# Minibinder edits against a Sphingobacterium DUF4142 protein

The site on this DUF4142 domain-containing protein from Sphingobacterium posed a problem of mixed chemistry. Its helices and adjoining loop set hydrophobic side chains among charges and amides, so a binder had to cover nonpolar surface while accommodating polar neighbours.

Target: MKNTIIACFTFFILLLSCTDEQEIAYNEKVSSEFYSNKMRFEQVKEQLASGYFDNSGESKILKDVKNLEGKSELAVASGKDINSLLISETAKPYHTQLLLYLDKIQLYYALTGEYISNTDTAARSQLLDRVHKVGKDVEDLQNKCLESQILFLNKAGIQQEPLQAK

Starting 81-residue minibinder: DDDDDDEFRRRFIEEEFEEFKALLRYVVDNNDGIDVPEINERVDVFERIAENADDDDDYDELIDLLGYLEATLDFILRRRR

This is the structural model for those sequences.
Amino acid sequence: MKNTIIACFTFFILLLSCTDEQEIAYNEKVSSEFYSNKMRFEQVKEQLASGYFDNSGESKILKDVKNLEGKSELAVASGKDINSLLISETAKPYHTQLLLYLDKIQLYYALTGEYISNTDTAARSQLLDRVHKVGKDVEDLQNKCLESQILFLNKAGIQQEPLQAK
Amino acid sequence: DDDDDDEFRRRFIEEEFEEFKALLRYVVDNNDGIDVPEINERVDVFERIAENADDDDDYDELIDLLGYLEATLDFILRRRR
């Protein structure tokens, strides 16, 4: 009984001491996933804008976009695994925005792959319009992720101050 | 061509990294020379990997490092008060 009571007391003390560290580690993991995926999205967007993908049906280029689609699937799965861990109620809105963002990026890559693989001029034009619209949605969700992160950090009691970096 | 694809990815990553370093320098200069040893260590790792990068796996690793660098700087700035 005494050893069980002491172990329970120690366990509760360690849990209380680790709550800030768990939320910090959670934010570090989630924001690392966010920034990596933002950068990959921006690379594909610049490739598209520069005409890099205008040679439709090239196996190397299509393979590269399929690899990016696969990476976005892994990012969504990783995000779901994080959500299955013990995270605070204050993190749930932020985590939801991350998953919406990653899902939209996945759609962007899928549509870009369809654009690259299509040889019909009219179909390519329609696919490109959809790619651009979804790309705009990705950028809007990016902003919502950043806003949700700020709200999460504030509610979690993690200190924030606007940086003078423009 | 594979060489053209590698050059695009290499140049994109190099430009993003130079922008990160410029932001880091600006932040350090404008916040009383804050100490960022974790960031500096990972910048050194990035530069070492970038010197020898020659395939898609290397470029994917560099993008992951940049994502971690940006997340770490963002967190340090948010926590610093």

All structures and outcomes here were computed, not measured. Target residues are marked "target", and all others belong to the binder. Each candidate was built on and compared with the reference, the best design up to that point.

1. I63Y/R79Y/R81N. In helix 3, I63 lay against target S36, M39 and R40, and R79 grazed target Q159; R81 had no steady partner. With these edits applied, contact with the target was predicted to weaken. Y63 hydrogen-bonded to target S36 and Q43, and Y79 rested on target Q159. The added contacts did not explain the loss, though tyrosine may have fitted position 63 less well.

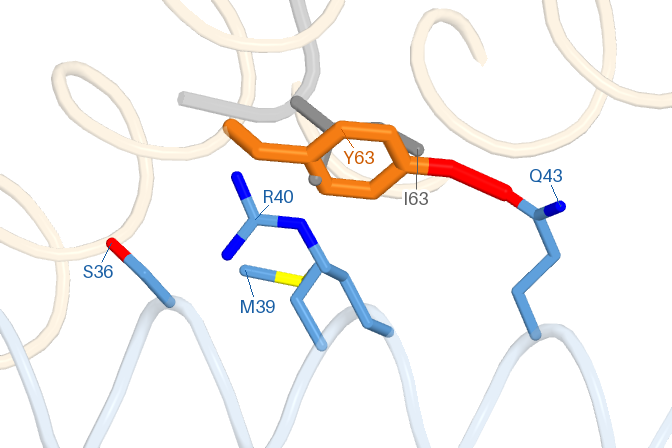
I63Y beside target S36, M39, R40 and Q43, with the old side chain gray, the new one orange and target residues blue. In every panel, a dashed line is a polar contact in that particular model; only those that persist from model to model count as bonds in the text.

2. E16A/R78Y/R81Q. E16 in helix 1 sat near the like charge of target E42, R78 in helix 3 touched target I150, and R81 was free. Predicted affinity class: greatly improved, making this the reference. Y78 covered target L153, I158 and Q159 and hydrogen-bonded to target N154 and the target I158 backbone. Q81 met target Q160, and D60 paired with target R40. Hydrophobic burial at 78 and relief of repulsion at 16 could both have contributed.

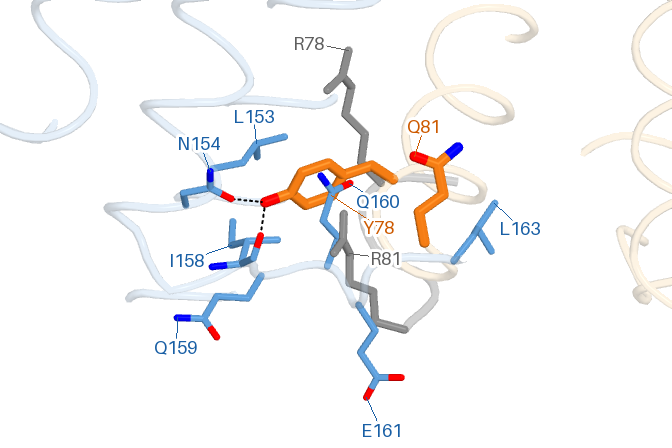
R78Y/R81Q with target L153, N154, I158, Q159 and Q160.

3. D6M/G67A/A71L/F75M. D6 formed a salt bridge with target K63. Along helix 3, G67 skimmed the target, A71 sat against target S31, S32 and Y35, and F75 touched target I24 and I158. Within the binder, these changes sharply decreased predicted affinity. No reliable binding arrangement emerged. Crowding at the two small positions was a plausible cause, as was removing the salt bridge.

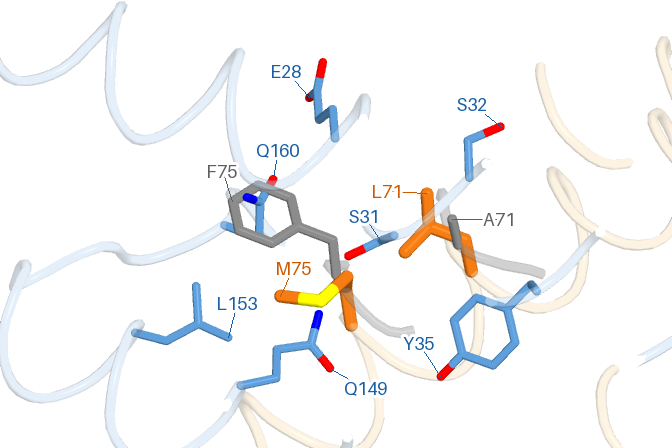
A71L/F75M with target S31, S32, Y35 and L153.

4. R9K/Y78R/Q81R. R9 in helix 1 lay near the like charge of target K71, Y78 engaged the patch around target L153 and I158, and Q81 touched target Q160. The mutant's computed classification was strongly affinity-reducing. R78 moved to target L146 and I150 without the tyrosine's hydrogen bonds, and R81 had no lasting contact. Because A16 remained, the result suggested that the C-terminal edits had mattered in candidate 2.

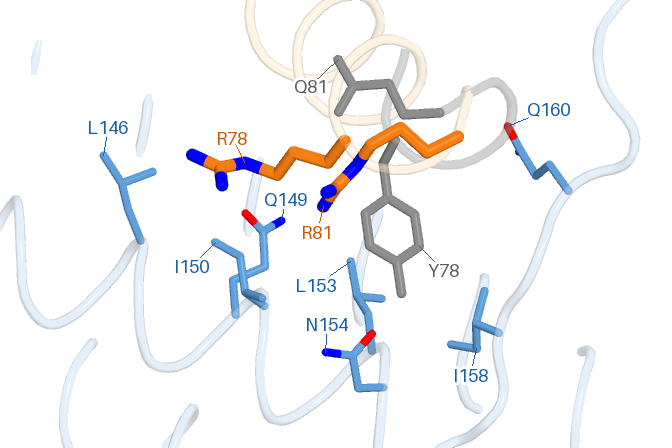
Y78R/Q81R with target L146, I150, L153, I158 and Q160.

5. I63N/Y68R/F75M. I63 contacted target S36 and R40, Y68 hydrogen-bonded to target E28, and F75 lay on target I24 and I158. In this variant, the modelled bond with the target was far weaker than in the reference. The binder could not be placed with confidence, so the loss of hydrophobic packing remained only a possible explanation.

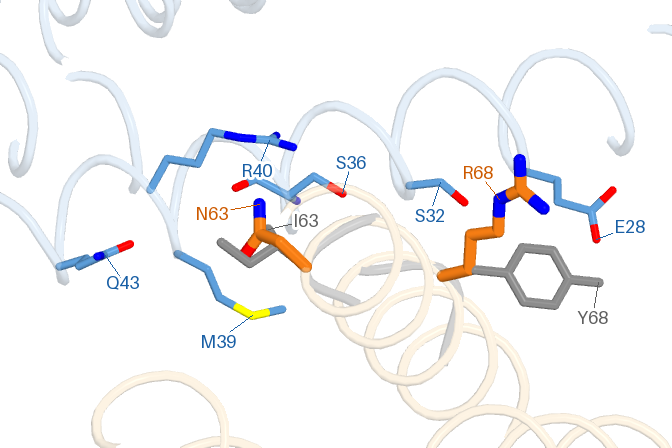
Y68R/I63N laid onto the reference pose, with target E28, S36, M39 and R40.

6. D4E/D74N/R80L. D4 had no steady contact, D74 in helix 3 hydrogen-bonded to target Y35, and R80 brushed target L163. With these edits, contact was expected to strengthen, and the candidate became the reference. N74 bonded to both target Y35 and Q149, probably because an amide can donate hydrogen bonds as well as accept them. E4 and L80 added no contacts. Elsewhere, F12 and I63 gained packing against target M39, while the D60 salt bridge dropped out.

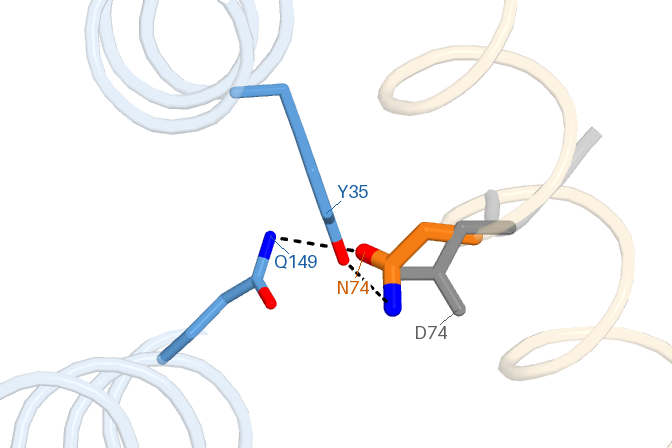
D74N with target Y35 and Q149.

7. R9K/D32P/Y68E/T72K. R9 touched target Q43, loop residue D32 grazed the target's C-terminus, Y68 bonded to target E28, and T72 was unengaged. Computed affinity class: improved, so all four edits were carried forward. K72 formed a salt bridge with target E28, perhaps outweighing the like charge that E68 placed nearby. R79 also gained a hydrogen bond to the target Q159 backbone, while K9 and P32 made only glancing contacts.

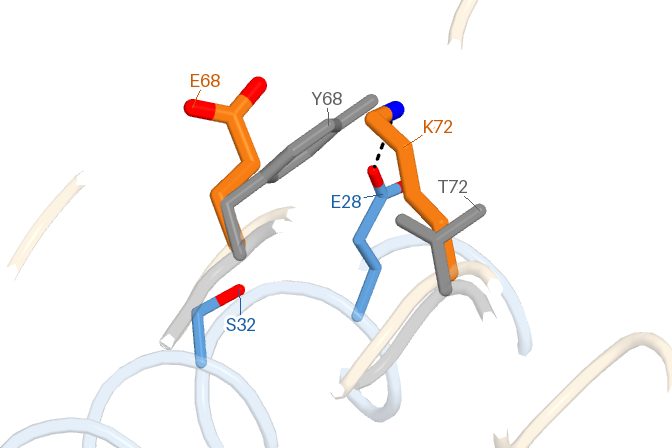
Y68E/T72K with target E28 and S32.

8. D60E/L66I/I76F. In the new reference, D60 again paired with target R40, L66 rested on target M39, and I76 had no partner. These helix 3 changes did not appreciably alter predicted affinity and were not kept. E60 bridged target R40 and K71, I66 retained target M39, and F76 stayed unengaged. The extra salt bridge may have been worth little, as is common for charges exposed to water.

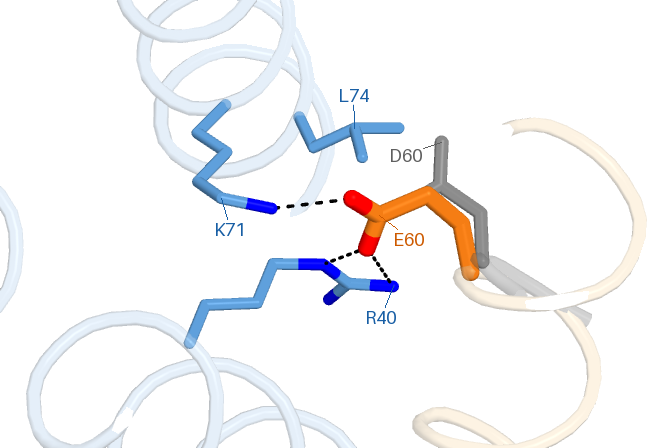
D60E with target R40, K71 and L74.

9. F8S/I63L/R79S. F8 in helix 1 lay against target E46, Q47 and Y52, I63 spanned target S36, M39 and R40, and R79 bonded to target Q159 and E161. The mutant was classed as affinity-reducing in the prediction. S8 hydrogen-bonded to target Q47, L63 kept only target R40, and S79 shifted to target Q160. The serines' hydrogen bonds apparently could not replace the lost packing and the salt bridge to target E161.

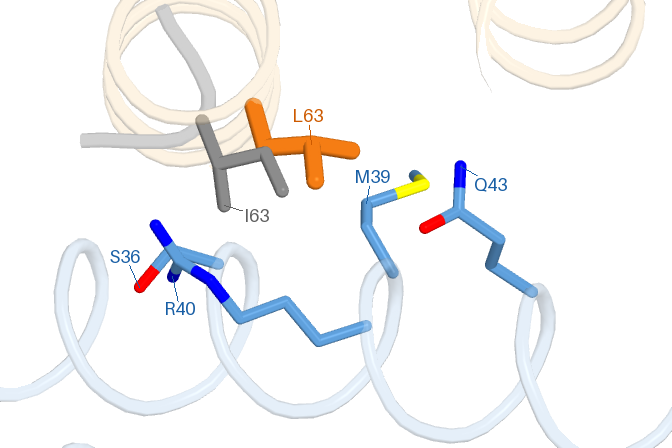
I63L with target S36, M39, R40 and Q43.

10. D60I/D64H/E70V. D60 and D64 both formed salt bridges with target R40, and E70 leaned on target Y35. In this variant, predicted binding was much weaker than in the reference. The binder shifted, with H64 on target S32, V70 still on target Y35 and I60 scarcely in contact. Removing both acidic partners of target R40 probably loosened its positioning.

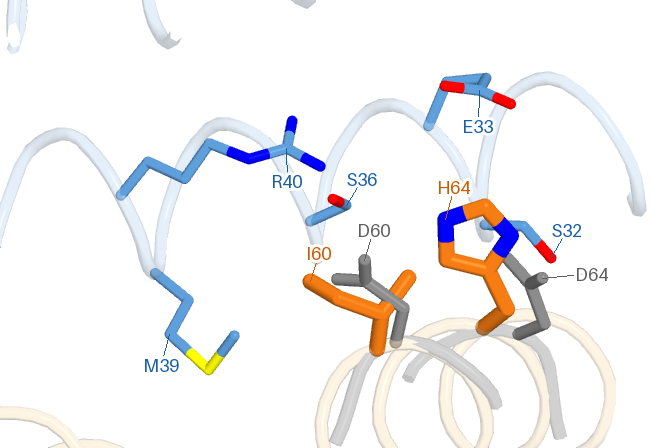
D64H/D60I with target S32, S36, M39 and R40, the old binder laid onto the new pose.

11. P32W/I63F/E70L/I76D. P32 grazed target A165, I63 sat on target S36, M39 and R40, E70 touched target Y35, and I76 was free. Once these edits were applied, modelled contact weakened greatly. F63 exchanged target S36 for target Q43, L70 added target M39, and W32 and D76 made no steady contact. The unedited Y78 lost its hydrogen bonds, suggesting that a changed fit had propagated along helix 3.

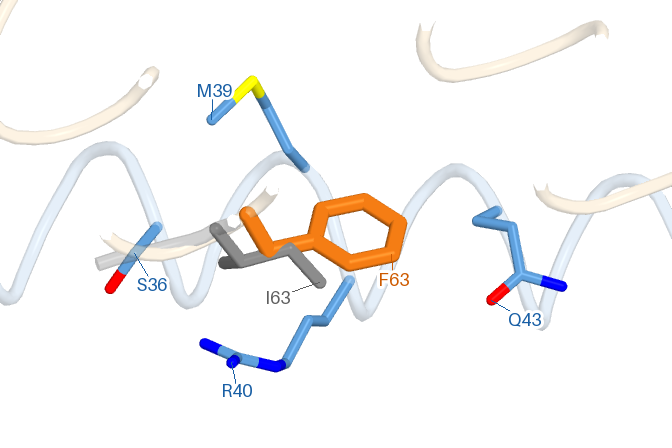
I63F with target S36, M39, R40 and Q43.

12. F8Y/D60Y/Q81R. F8 contacted target E46, Q47 and Y52, D60 paired with target R40, and Q81 brushed target Q160. Expected affinity class: compromised. Y8 bonded to the target Q47 backbone but left target E46, Y60 lay on target L74, and R81 remained peripheral. The missing salt bridge or the altered ring packing might have been responsible.

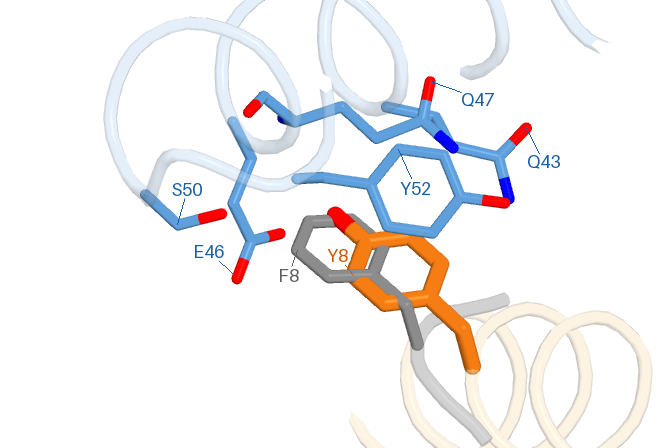
F8Y with target E46, Q47 and Y52.

13. F12L/D64R/A71G. F12 in helix 1 covered target M39, E42, Q43 and E46, D64 paired with target R40, and A71 met target S31 and S32. Together, these changes greatly decreased the binder's computed affinity. L12 reached only target Q43 and E46, R64 faced the like charge of target R40, and G71 hardly made contact. Repulsion, reduced packing and glycine's poor helix propensity were all plausible causes.

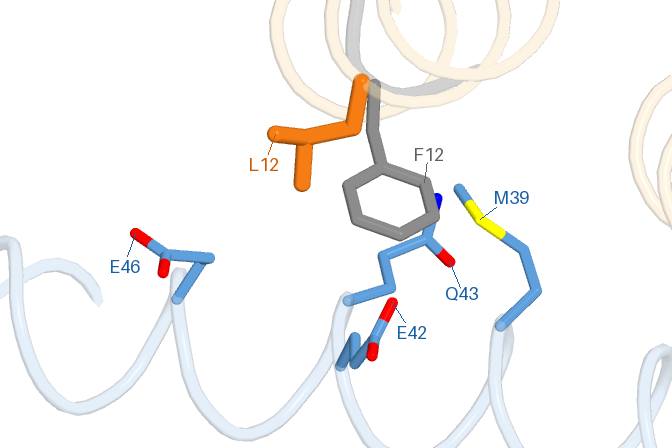
F12L with target M39, E42, Q43 and E46.

14. K9H/I63D/L66I/F75M. K9 skimmed target Q43 and N67, I63 and L66 shared target M39, and F75 touched target I24 and I158. The mutant's predicted classification was affinity-reducing. H9 bonded to target Q43, I66 kept its contact, and M75 lay on target L153 and I158. D63 gained a salt bridge to target R40 but no longer covered target M39, suggesting that charge was a poor substitute for isoleucine's shape.

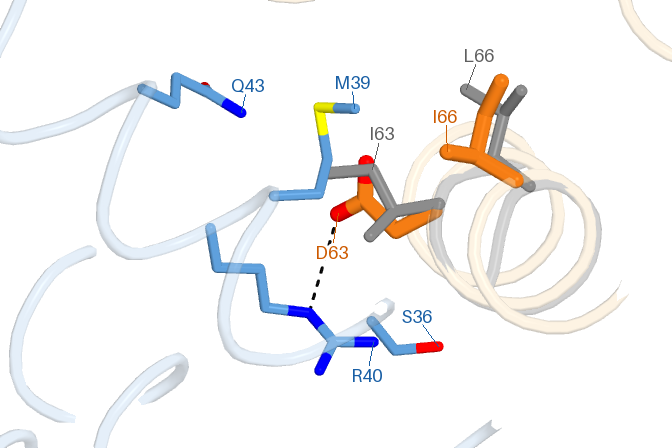
I63D/L66I with target S36, M39, R40 and Q43.

15. N40E/D44E/F75L/Y78L. N40 and D44 in helix 2 had no steady contacts, F75 touched target I24 and I158, and Y78 hydrogen-bonded to target N154 and I158. In this variant, modelled binding was about as strong as in the reference, which was retained. L75 settled on target L153 and L78 on target I150. Nonpolar packing may have compensated for the lost hydrogen bonds.

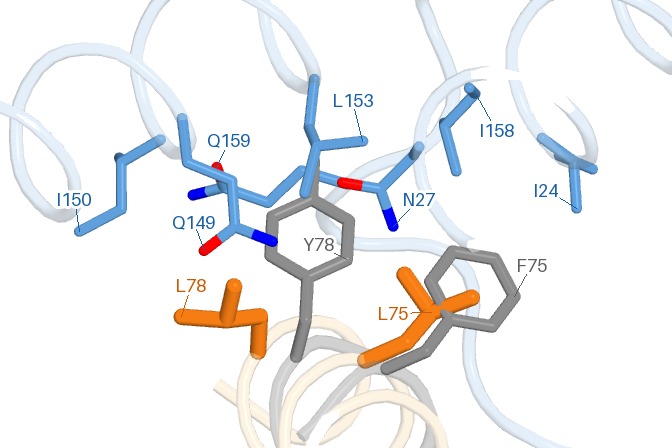
Y78L/F75L with target I24, I150, L153 and I158.

The best design was candidate 7, which accumulated the edits of candidates 2, 6 and 7. It had a confidently modelled interface and was predicted to bind far better than the start.

Final sequence: DDDEDDEFKRRFIEEAFEEFKALLRYVVDNNPGIDVPEINERVDVFERIAENADDDDDYDELIDLLGELEAKLNFILYRLQ

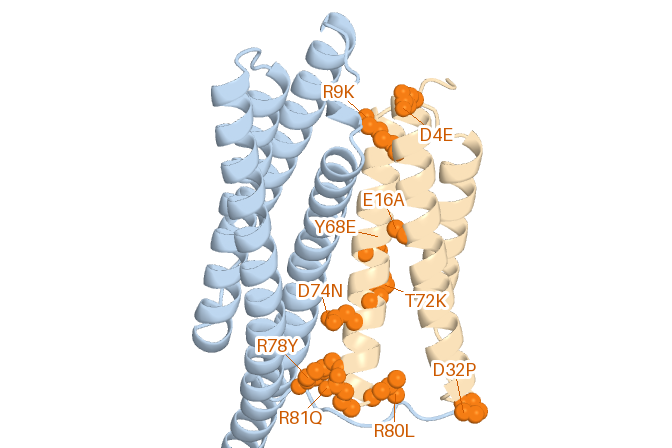
The final complex, with the target pale blue, the binder pale orange and side chains that differ from the start as orange spheres.

The predictions favored an interface carried by helices 1 and 3, although grouped edits left each position's role an inference. In helix 1, they favored F8 against target Y52 and F12 across target M39 to E46. In helix 3, they favored isoleucine at 63, acids at 60 and 64 for target R40, glutamate at 70 and alanine at 71. Predicted gains came with lysine at 72 for target E28, an amide at 74 for target Y35 and Q149, tyrosine at 78, and removal of the acid at 16. Leucines at 75 and 78 were tolerated together, suggesting that this patch chiefly needed hydrophobic side chains.

The predictions argued against arginine at 64 or 78, smaller side chains at 8 or 12, aliphatic replacements at 70, resizing A71, and removing the acids around target R40. Every candidate that replaced I63, whether with an aromatic, a polar residue or leucine, had lower predicted affinity.